Edits to a nanobody against a phage terminase small subunit-related protein

The target is a phage terminase small subunit-related protein from Clostridiaceae, and the sequence shown may be a single domain of it: MPRQRSPNRDEAKTIYLKSQGKAKLKDIAKGLGVLDTQIRKWKNQDKWEDELKGMLPKGTLLIKMCL

The binder is a nanobody, numbered sequentially along the chain, and it began as: EVQLVESGGGLVQAGGSLRLSCAASGFTHPIILMTWYRQAPGKEREWVAAITLKLIPLYADSVKGRFTISRDNSKNTVYLQMNSLKPEDTAVYYCNVLEEGPGGLLRDYWGQGTQVTVSS

The predicted pose of the binder on its target:
């Protein structure tokens, strides 16, 4: 989706990764004031589980630096 | 100068309580997440709890209901109230602070660690 990412999207990924995947998605959603379904979509689209397993570069969270 | 000052660790008997503190100073950009980790000898460091800038807490299942994380944004200080302590809670506890700087660049900073020892 389009040219703009939600600030909550990057923060949600950050929380998940810093929790070592142990934070519940519903709690992350509550903590950011977003829907559970949105968190699950971001987890899938942004490959959170792959980065957690070391399949993606750790710098993926910093792609915003191109802005 | 950025500093993290951790305190509150110690020796306590099982069933007891401790309160950890981590005071952050010298930051010039928002601290978006404050996190406690712990590491027992011979084990990997594990996540314990986190609290967002909006003061919403998150917990690992192993501590939920026993530990309470809180944050005072006016002092940039995070606390971990640890109740009903068990020997398996024995570890060095580390504070981590995540700062969001210019361009959305995330920087994290670590405290020195504070020892918590729970005897049976």
């Amino acid at each position: 989706m389009p040219r703009q990412r939600s600030p909550n999207r990057d923060e949600a990924k950050t929380i998940y990764l810093k929790s070592q995947g142990k934070a519940k998605l519903k709690d992350i959603a509550k903590g950011l004031g977003v829907l559970d379904t949105q968190i699950r979509k971001w987890k899938n689209q942004d490959k959170w589980e792959d980065e957690l397993k070391g399949m993606l570069p750790k710098g993926t969270l910093l792609i915003k630096m191109c802005l | 100068e950025v500093q993290l000052v951790e305190s509150g660790g110690g020796l306590v008997q099982a069933g007891g309580s401790l309160r950890l503190s981590c005071a952050a100073s010298g930051f010039t950009h928002p601290i978006i997440l404050m996190t406690w980790y712990r590491q027992a000898p011979g084990k990997e460091r594990e996540w314990v709890a986190a609290i967002t800038l909006k003061l919403i807490p998150l917990y690992a299942d192993s501590v939920k209901g026993r530990f309470t994380i809180s944050r005072d944004n006016s002092k940039n200080t995070v606390y971990l109230q640890m109740n009903s302590l068990k020997p398996e809670d024995t570890a060095v506890y580390y504070c981590n602070v995540l700062e969001e700087g210019p361009g959305g660049l995330l920087r994290d900073y670590w405290g020195q660690g504070t020892q918590v020892t729970v005897s049976s």

Each effect described here was inferred by comparing how a structure prediction model rated the interfaces, so the structures and the outcomes alike are computed, not measured.

The first mutant carried L33G. Leu33 sits in CDR1, and in the starting design its side chain lay against Ile15 and Lys18 of the target. For the nanobody carrying L33G, association with the target was predicted to be strongly disfavored relative to the starting design. The model could no longer place the binder with confidence. Glycine has no side chain, so the likely reason is the loss of the nonpolar contact that leucine had supplied. The starting design remained the best design so far.

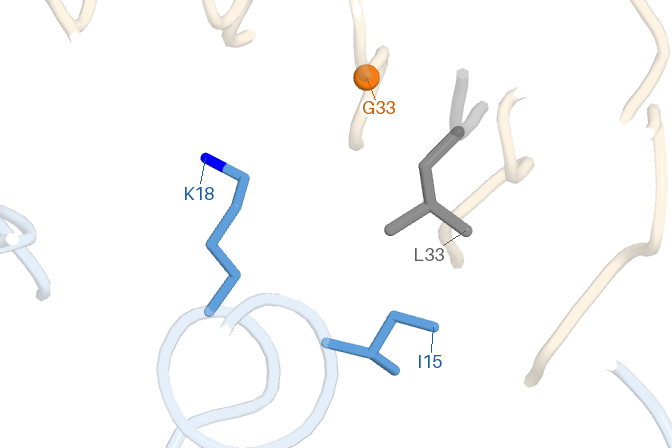
L33G, with the old side chain in gray, the new residue in orange and the target's Ile15 and Lys18 in blue. In every panel, a dashed line is a polar contact in that particular model; the discussion ignores those that don't recur across predictions.

The next mutant combined K54R/L105I/R107E. Lys54, in CDR2, came only marginally near the target's Gly31 and Leu32. Leu105, in CDR3, rested on the target's Leu62, while Arg107, also in CDR3, had no lasting contact. The interaction between the target and the K54R/L105I/R107E variant was predicted to benefit. Arg54 now formed a hydrogen bond with Asn8 and a salt bridge with Glu11, Ile105 kept its contact with Leu62, and Glu107 still touched nothing steadily. Nearby, Thr52 and Leu58 gained contact with Ile15, and Ile56 with Leu32. Arginine's positive charge suits Glu11, which may have helped, but the three edits were not separated. All three were carried forward.

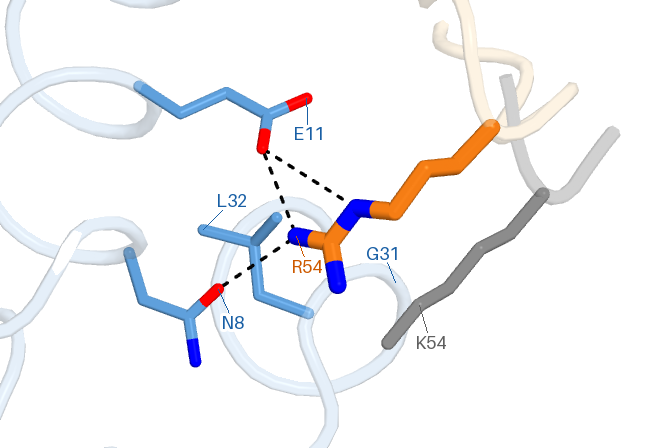
K54R, with the target's Asn8, Glu11, Gly31 and Leu32.

Let's talk about R54W/L106E/E107D. Arg54 held the hydrogen bond to Asn8 and the salt bridge to Glu11. Leu106, in CDR3, made slight contact with the target's Thr14 and Leu62, and Glu107 made none that lasted. Together, these edits were predicted to hurt binding badly. No trustworthy placement of the mutant emerged, so there are no new contacts to read. One possible factor is L106E, which put a charged side chain where a nonpolar one had been near Leu62, but the three edits cannot be told apart. The best design so far stayed as it was.

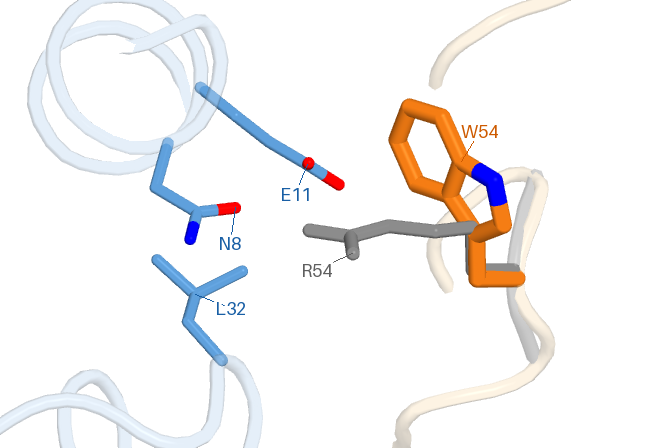
R54W, laid onto the earlier design's pose, with the target's Asn8, Glu11 and Leu32.

Position 33 came up again with L33R. In the best design so far, Leu33 rested on the target's Lys18. The complex formed by the target and the binder bearing L33R was predicted to be much looser than with the best design so far. Again the model found no dependable placement. Arginine and Lys18 are both positively charged, so repulsion between them is a reasonable suspect, along with the loss of a nonpolar side chain. Leu33 was kept.

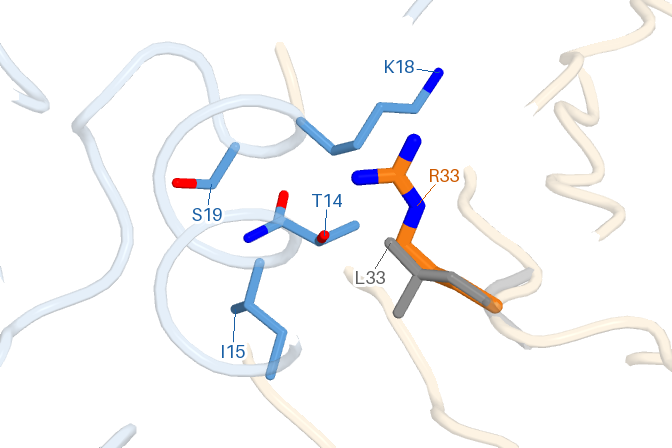
L33R, laid onto the earlier design's pose, with the target's Thr14, Ile15, Lys18 and Ser19.

D108R changed a residue in CDR3. Asp108 formed a salt bridge with the target's Lys18. For the nanobody carrying D108R, association with the target was predicted to be heavily disfavored relative to the best design so far, and the binder could not be positioned reliably. The edit reverses the charge at this position: where a negative side chain had faced Lys18, a positive one would now probably repel it. Asp108 was retained.

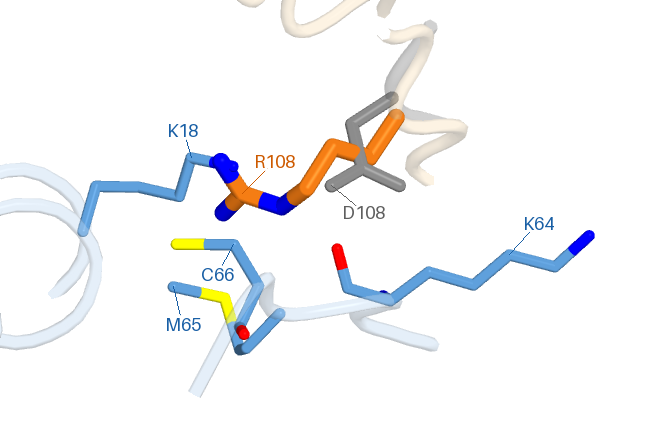
D108R, laid onto the earlier design's pose, with the target's Lys18, Lys64, Met65 and Cys66.

R54N returned to CDR2. Arg54 had its hydrogen bond to Asn8 and its salt bridge to Glu11, and the edit gave up both. The interaction between the target and the R54N variant was nonetheless predicted to benefit. The binder shifted on the target, and the side chain of Asn54 formed a hydrogen bond to the backbone of Lys30 while resting on Gly31. Ile32 gained contact with Glu11 and Leu33 with Ile15. Thr52 moved from Ile15 to Gly31, while Ile56 lost Leu32 and Leu58 lost Ile15. A small, polar side chain seems to suit this spot, where it can reach the backbone beside a glycine. R54N was carried forward.

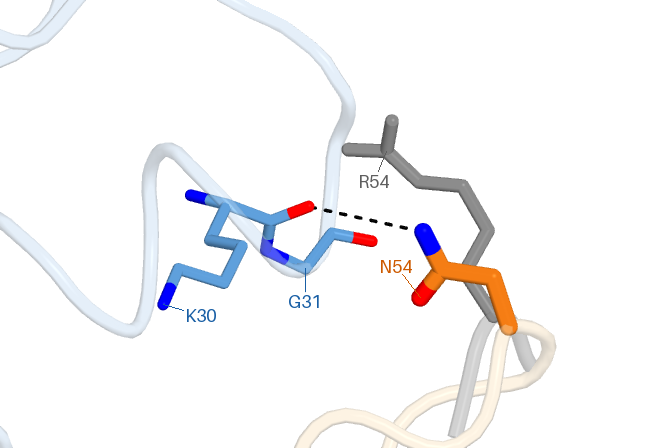
R54N, with the old binder laid onto the new pose and the target's Lys30 and Gly31.

Let's talk about P57G. Pro57, in CDR2, had only a glancing contact with the target's Asp27. The edit was predicted to leave binding to the target essentially unchanged. Gly57 stayed just as marginal to Asp27, and the one other difference was that Trp47 no longer lay against Gln20. With so little contact before or after, the side chain at 57 probably had little to contribute. The best design so far was not replaced, and Pro57 stayed.

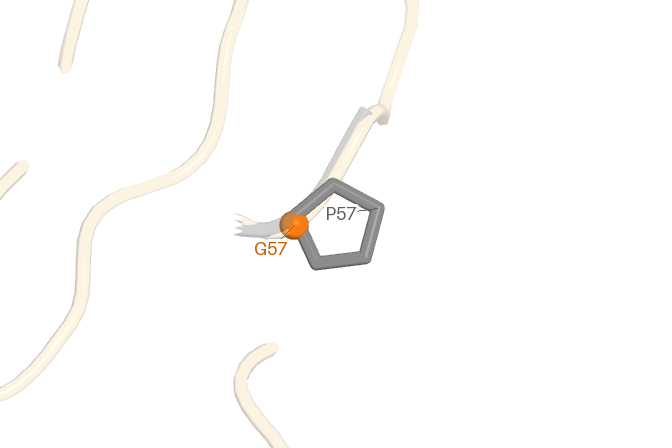
P57G in CDR2, with no target residue close enough to be drawn.

L98I exchanged one nonpolar CDR3 residue for another of the same size but different shape. Leu98 rested on the target's Thr14. The complex formed by the target and the binder bearing L98I was predicted to be looser than with the best design so far. Ile98 lay against Lys18 instead. Tyr37 also gained contact with Lys18, and Leu58 with Ile28, but Trp47 lost its packing against Gln20 and Asn96 lost its hydrogen bond to Lys18. The loss of that hydrogen bond may account for part of the decline. Leu98 was kept.

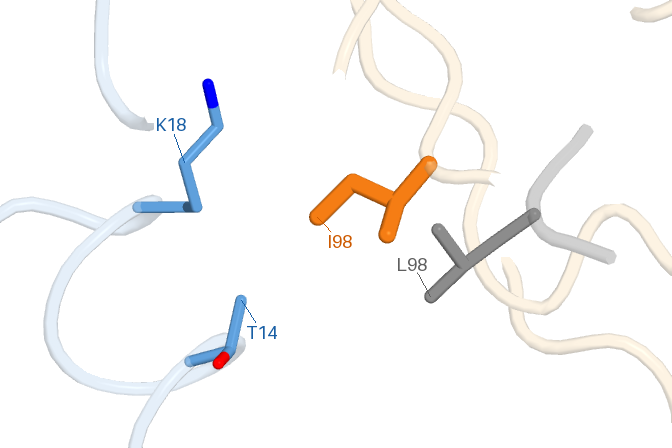
L98I, with the target's Thr14 and Lys18.

N54G tested the asparagine adopted earlier. Asn54 held a hydrogen bond to the backbone of Lys30 and rested on Gly31. For the nanobody carrying N54G, association with the target was predicted to be far less favorable than for the best design so far. Gly54 had no steady contact with the target, Thr52 came away from Gly31, and Leu106 came away from Glu11. Glycine has no side chain with which to replace the hydrogen bond, which is probably a large part of the cost. Asn54 remained.

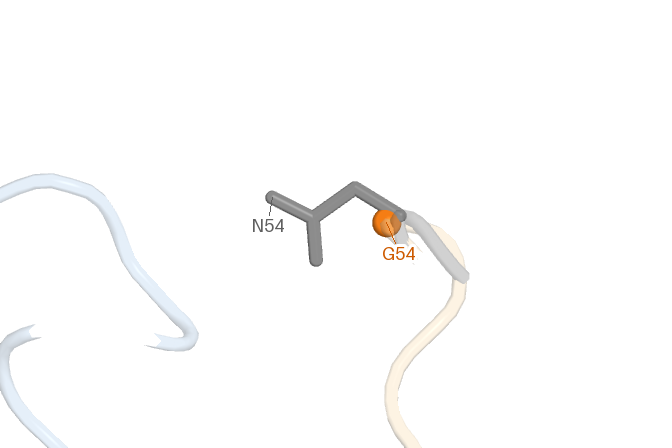
N54G, with the old binder laid onto the new pose and no target residue close enough to be drawn.

L58W enlarged a CDR2 side chain. Leu58 lay against the target's Asp27. The interaction between the target and the L58W variant was predicted to suffer severely, and the model gave no dependable placement for it. Tryptophan is nonpolar over most of its surface but much bulkier than leucine, so it may simply have been too large for the space available. Leu58 stayed in place.

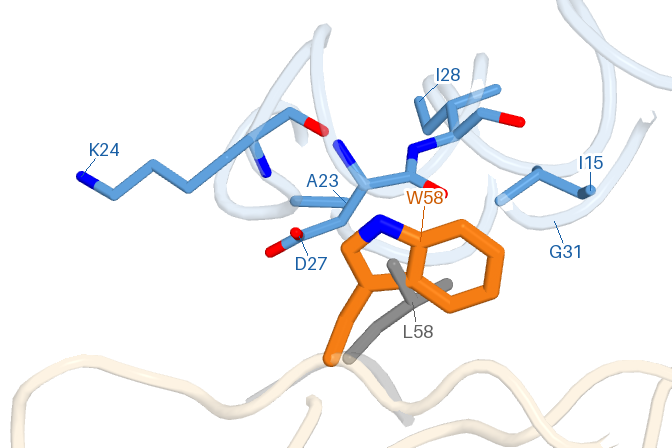
L58W, laid onto the earlier design's pose, with the target's Ile15, Ala23, Lys24, Asp27, Ile28 and Gly31.

Let's talk about L33Y/L106I/D108Q. Leu33 rested on the target's Ile15, Leu106 on Glu11 and Thr14, and Asp108 formed its salt bridge with Lys18. The combination was predicted to hurt binding to the target greatly. The mutant could not be positioned with any confidence, so its contacts are unknown. Glutamine is neutral and cannot form a salt bridge with Lys18, which is one plausible cost, but the share of each edit is unresolved. None was kept.

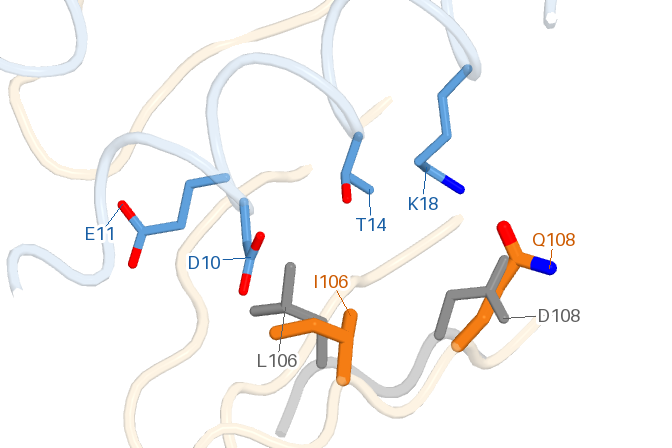
L106I and D108Q, laid onto the earlier design's pose, with the target's Asp10, Glu11, Thr14 and Lys18.

L33Q changed CDR1 on its own. Leu33 still lay against the target's Ile15. The complex formed by the target and the binder bearing L33Q was predicted to be far looser than with the best design so far, again without a reliable placement. Glutamine is not much different from leucine in size, but it is polar, and it probably makes a poor partner for the nonpolar Ile15. Leu33 was retained.

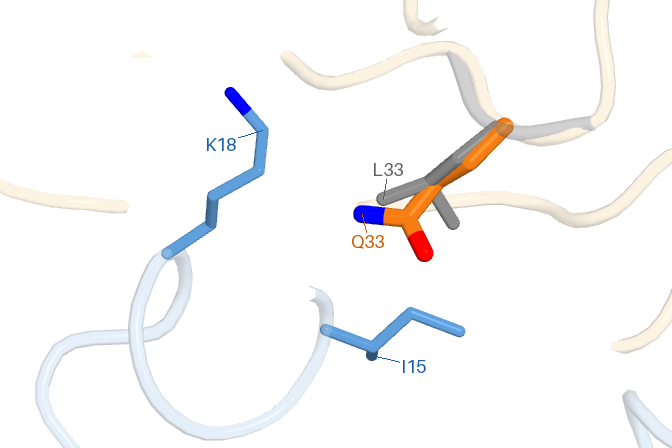
L33Q, laid onto the earlier design's pose, with the target's Ile15 and Lys18.

L58V shortened the side chain at position 58, where leucine rested on Asp27. For the nanobody carrying L58V, association with the target was predicted to be disfavored relative to the best design so far. The binder shifted, and Val58 touched Ile15 instead of Asp27. Tyr37 gained contact with Gln20, and Thr52 with Glu11 and Ile15 in place of Gly31, while Ile32 lost Glu11 and Leu33 lost Ile15. Valine is smaller than leucine and may not fill this site as well. Leu58 was kept.

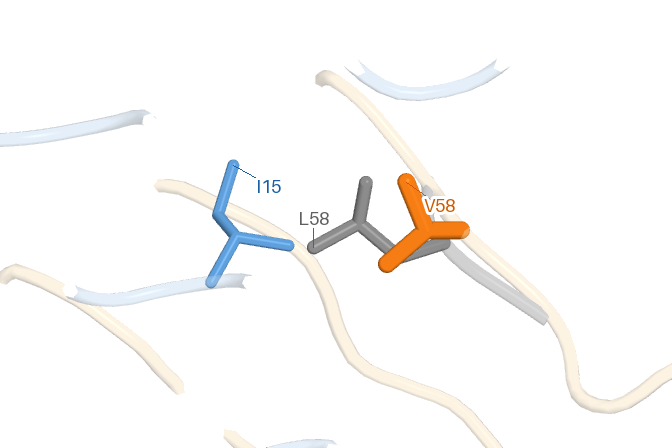
L58V, with the old binder laid onto the new pose and the target's Ile15.

The mutant T52L/I56D/L58P altered three CDR2 residues at once. Thr52 rested on the target's Gly31, Ile56 on Lys30 and Gly31, and Leu58 on Asp27. The interaction between the target and the T52L/I56D/L58P variant was predicted to suffer badly, and no confident placement was found. Swapping nonpolar Ile56 for a charged aspartate may have cost packing, though the edits were never separated. The best design so far was unchanged.

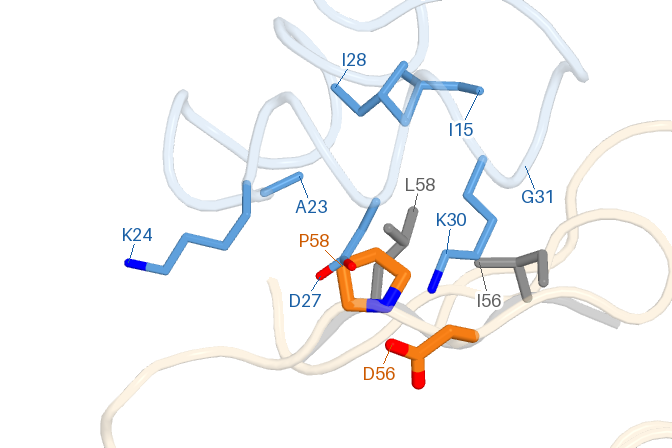
I56D and L58P, laid onto the earlier design's pose, with the target's Ile15, Ala23, Lys24, Asp27, Ile28, Lys30 and Gly31.

Let's talk about I32V/E100M/L106V. Ile32, in CDR1, rested on the target's Glu11. Glu100, in CDR3, sat near that same Glu11 with a matching negative charge, and Leu106 touched Glu11 and Thr14. The combination was predicted to hurt binding to the target severely. The binder shifted, Val32 barely reached Glu11, and neither Met100 nor Val106 held a steady contact. Asn54 lost Gly31, and Leu98 lost Thr14. The two valines are shorter than the residues they replaced, which may explain some of the lost contact. Removing the like charge at 100 did not make up for it. All three edits were dropped.

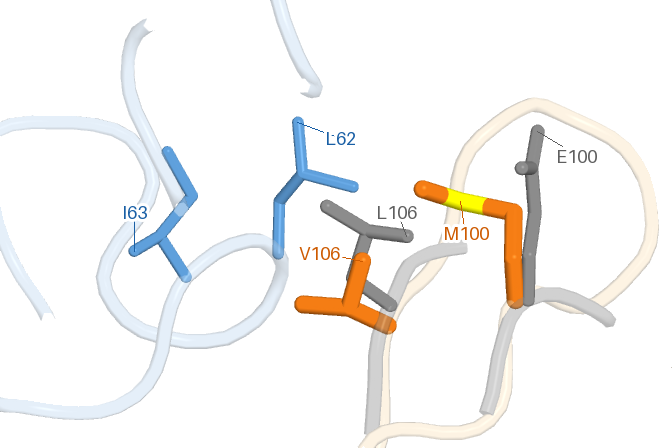
E100M and L106V, with the old binder laid onto the new pose and the target's Leu62 and Ile63.

L58F placed an aromatic ring where Leu58 had rested on Asp27. The complex formed by the target and the binder bearing L58F was predicted to be tighter than with the best design so far. The binder shifted, and Phe58 lay against Ile15, Asp27 and Ile28, while Lys64 formed a salt bridge with Asp27. Contacts from Ile32 to Glu11, Leu33 to Ile15 and Thr52 to Gly31 were lost. Phenylalanine offers a larger nonpolar surface than leucine, which probably suits the two isoleucines. L58F was carried forward.

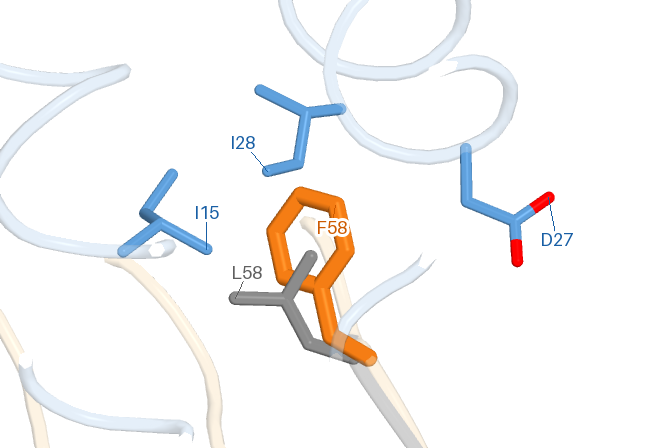
L58F, with the old binder laid onto the new pose and the target's Ile15, Asp27 and Ile28.

L33I was a conservative edit in CDR1, where Leu33 now lay against Lys18. For the nanobody carrying L33I, association with the target was predicted to be on par with the best design so far. Ile33 touched Thr14 and Ile15 instead, and Thr52 gained contact with Ile15. Isoleucine is as nonpolar as leucine and the same size, which likely explains why so little changed. Leu33 was kept.

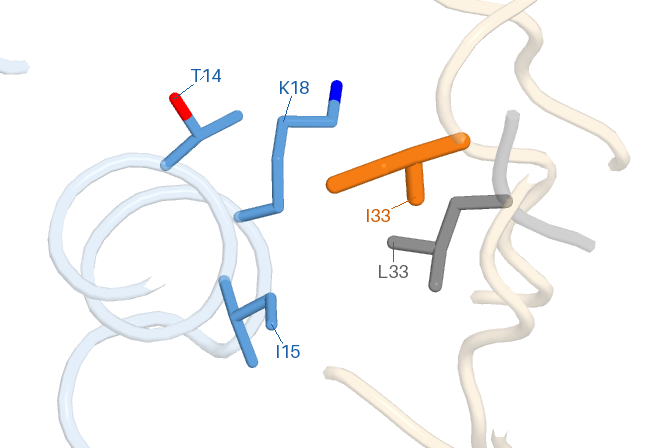
L33I, with the target's Thr14, Ile15 and Lys18.

The best design overall was therefore the one that took up L58F. It differs from the starting design by K54N, L58F, L105I and R107E, and it was predicted to bind far better than that design: EVQLVESGGGLVQAGGSLRLSCAASGFTHPIILMTWYRQAPGKEREWVAAITLNLIPFYADSVKGRFTISRDNSKNTVYLQMNSLKPEDTAVYYCNVLEEGPGGILEDYWGQGTQVTVSS

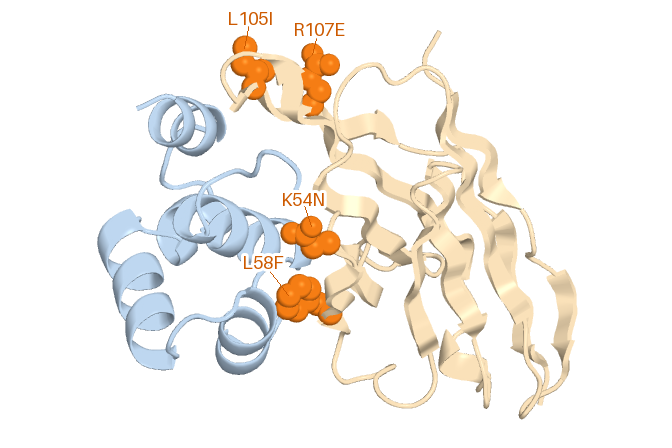
The whole final complex, with the target in pale blue, the binder in pale orange and the side chains that differ from the start as orange spheres.

What does this target want from a binder? The predictions favor a nonpolar side chain at position 33, facing Ile15 and Lys18. Leucine and isoleucine were equivalent there, while glycine, arginine and glutamine each failed alone, and tyrosine failed in company. At 58 they favor a nonpolar side chain of the right size against Ile15, Asp27 and Ile28: phenylalanine did better than leucine, leucine better than valine, and tryptophan appeared to be too much.

At 54, near Lys30 and Gly31, a small side chain that can hydrogen-bond to the backbone is favored. Asparagine outdid arginine, and glycine lost heavily. At 108, a negative charge should face Lys18, and a positive one is best avoided. Leucine is preferred to isoleucine at 98, whereas 57 seems tolerant, at least of glycine.

Other positions are less settled. Every mutant that replaced Leu106 did much worse, but always with other edits present, so keeping leucine is only the cautious choice. The same doubt covers changes at 32, 52, 56 and 100, and the separate value of L105I and R107E is unknown.

Several contacts in the final model come from residues that were never edited, so their importance is presumed, not tested. The side chain of Tyr37 hydrogen-bonds to the backbone of Lys18, and Asn96 hydrogen-bonds to Lys18. The backbones of Arg45 and Trp47 hydrogen-bond to Gln20, and Trp47 also covers Ser19, Gln20, Lys22 and Ala23. Asp61 pairs with Lys24, and Lys64 with Asp27. A sensible next design would leave these in place, match charges to the target's lysines and acids, and keep polar or charged groups away from position 33.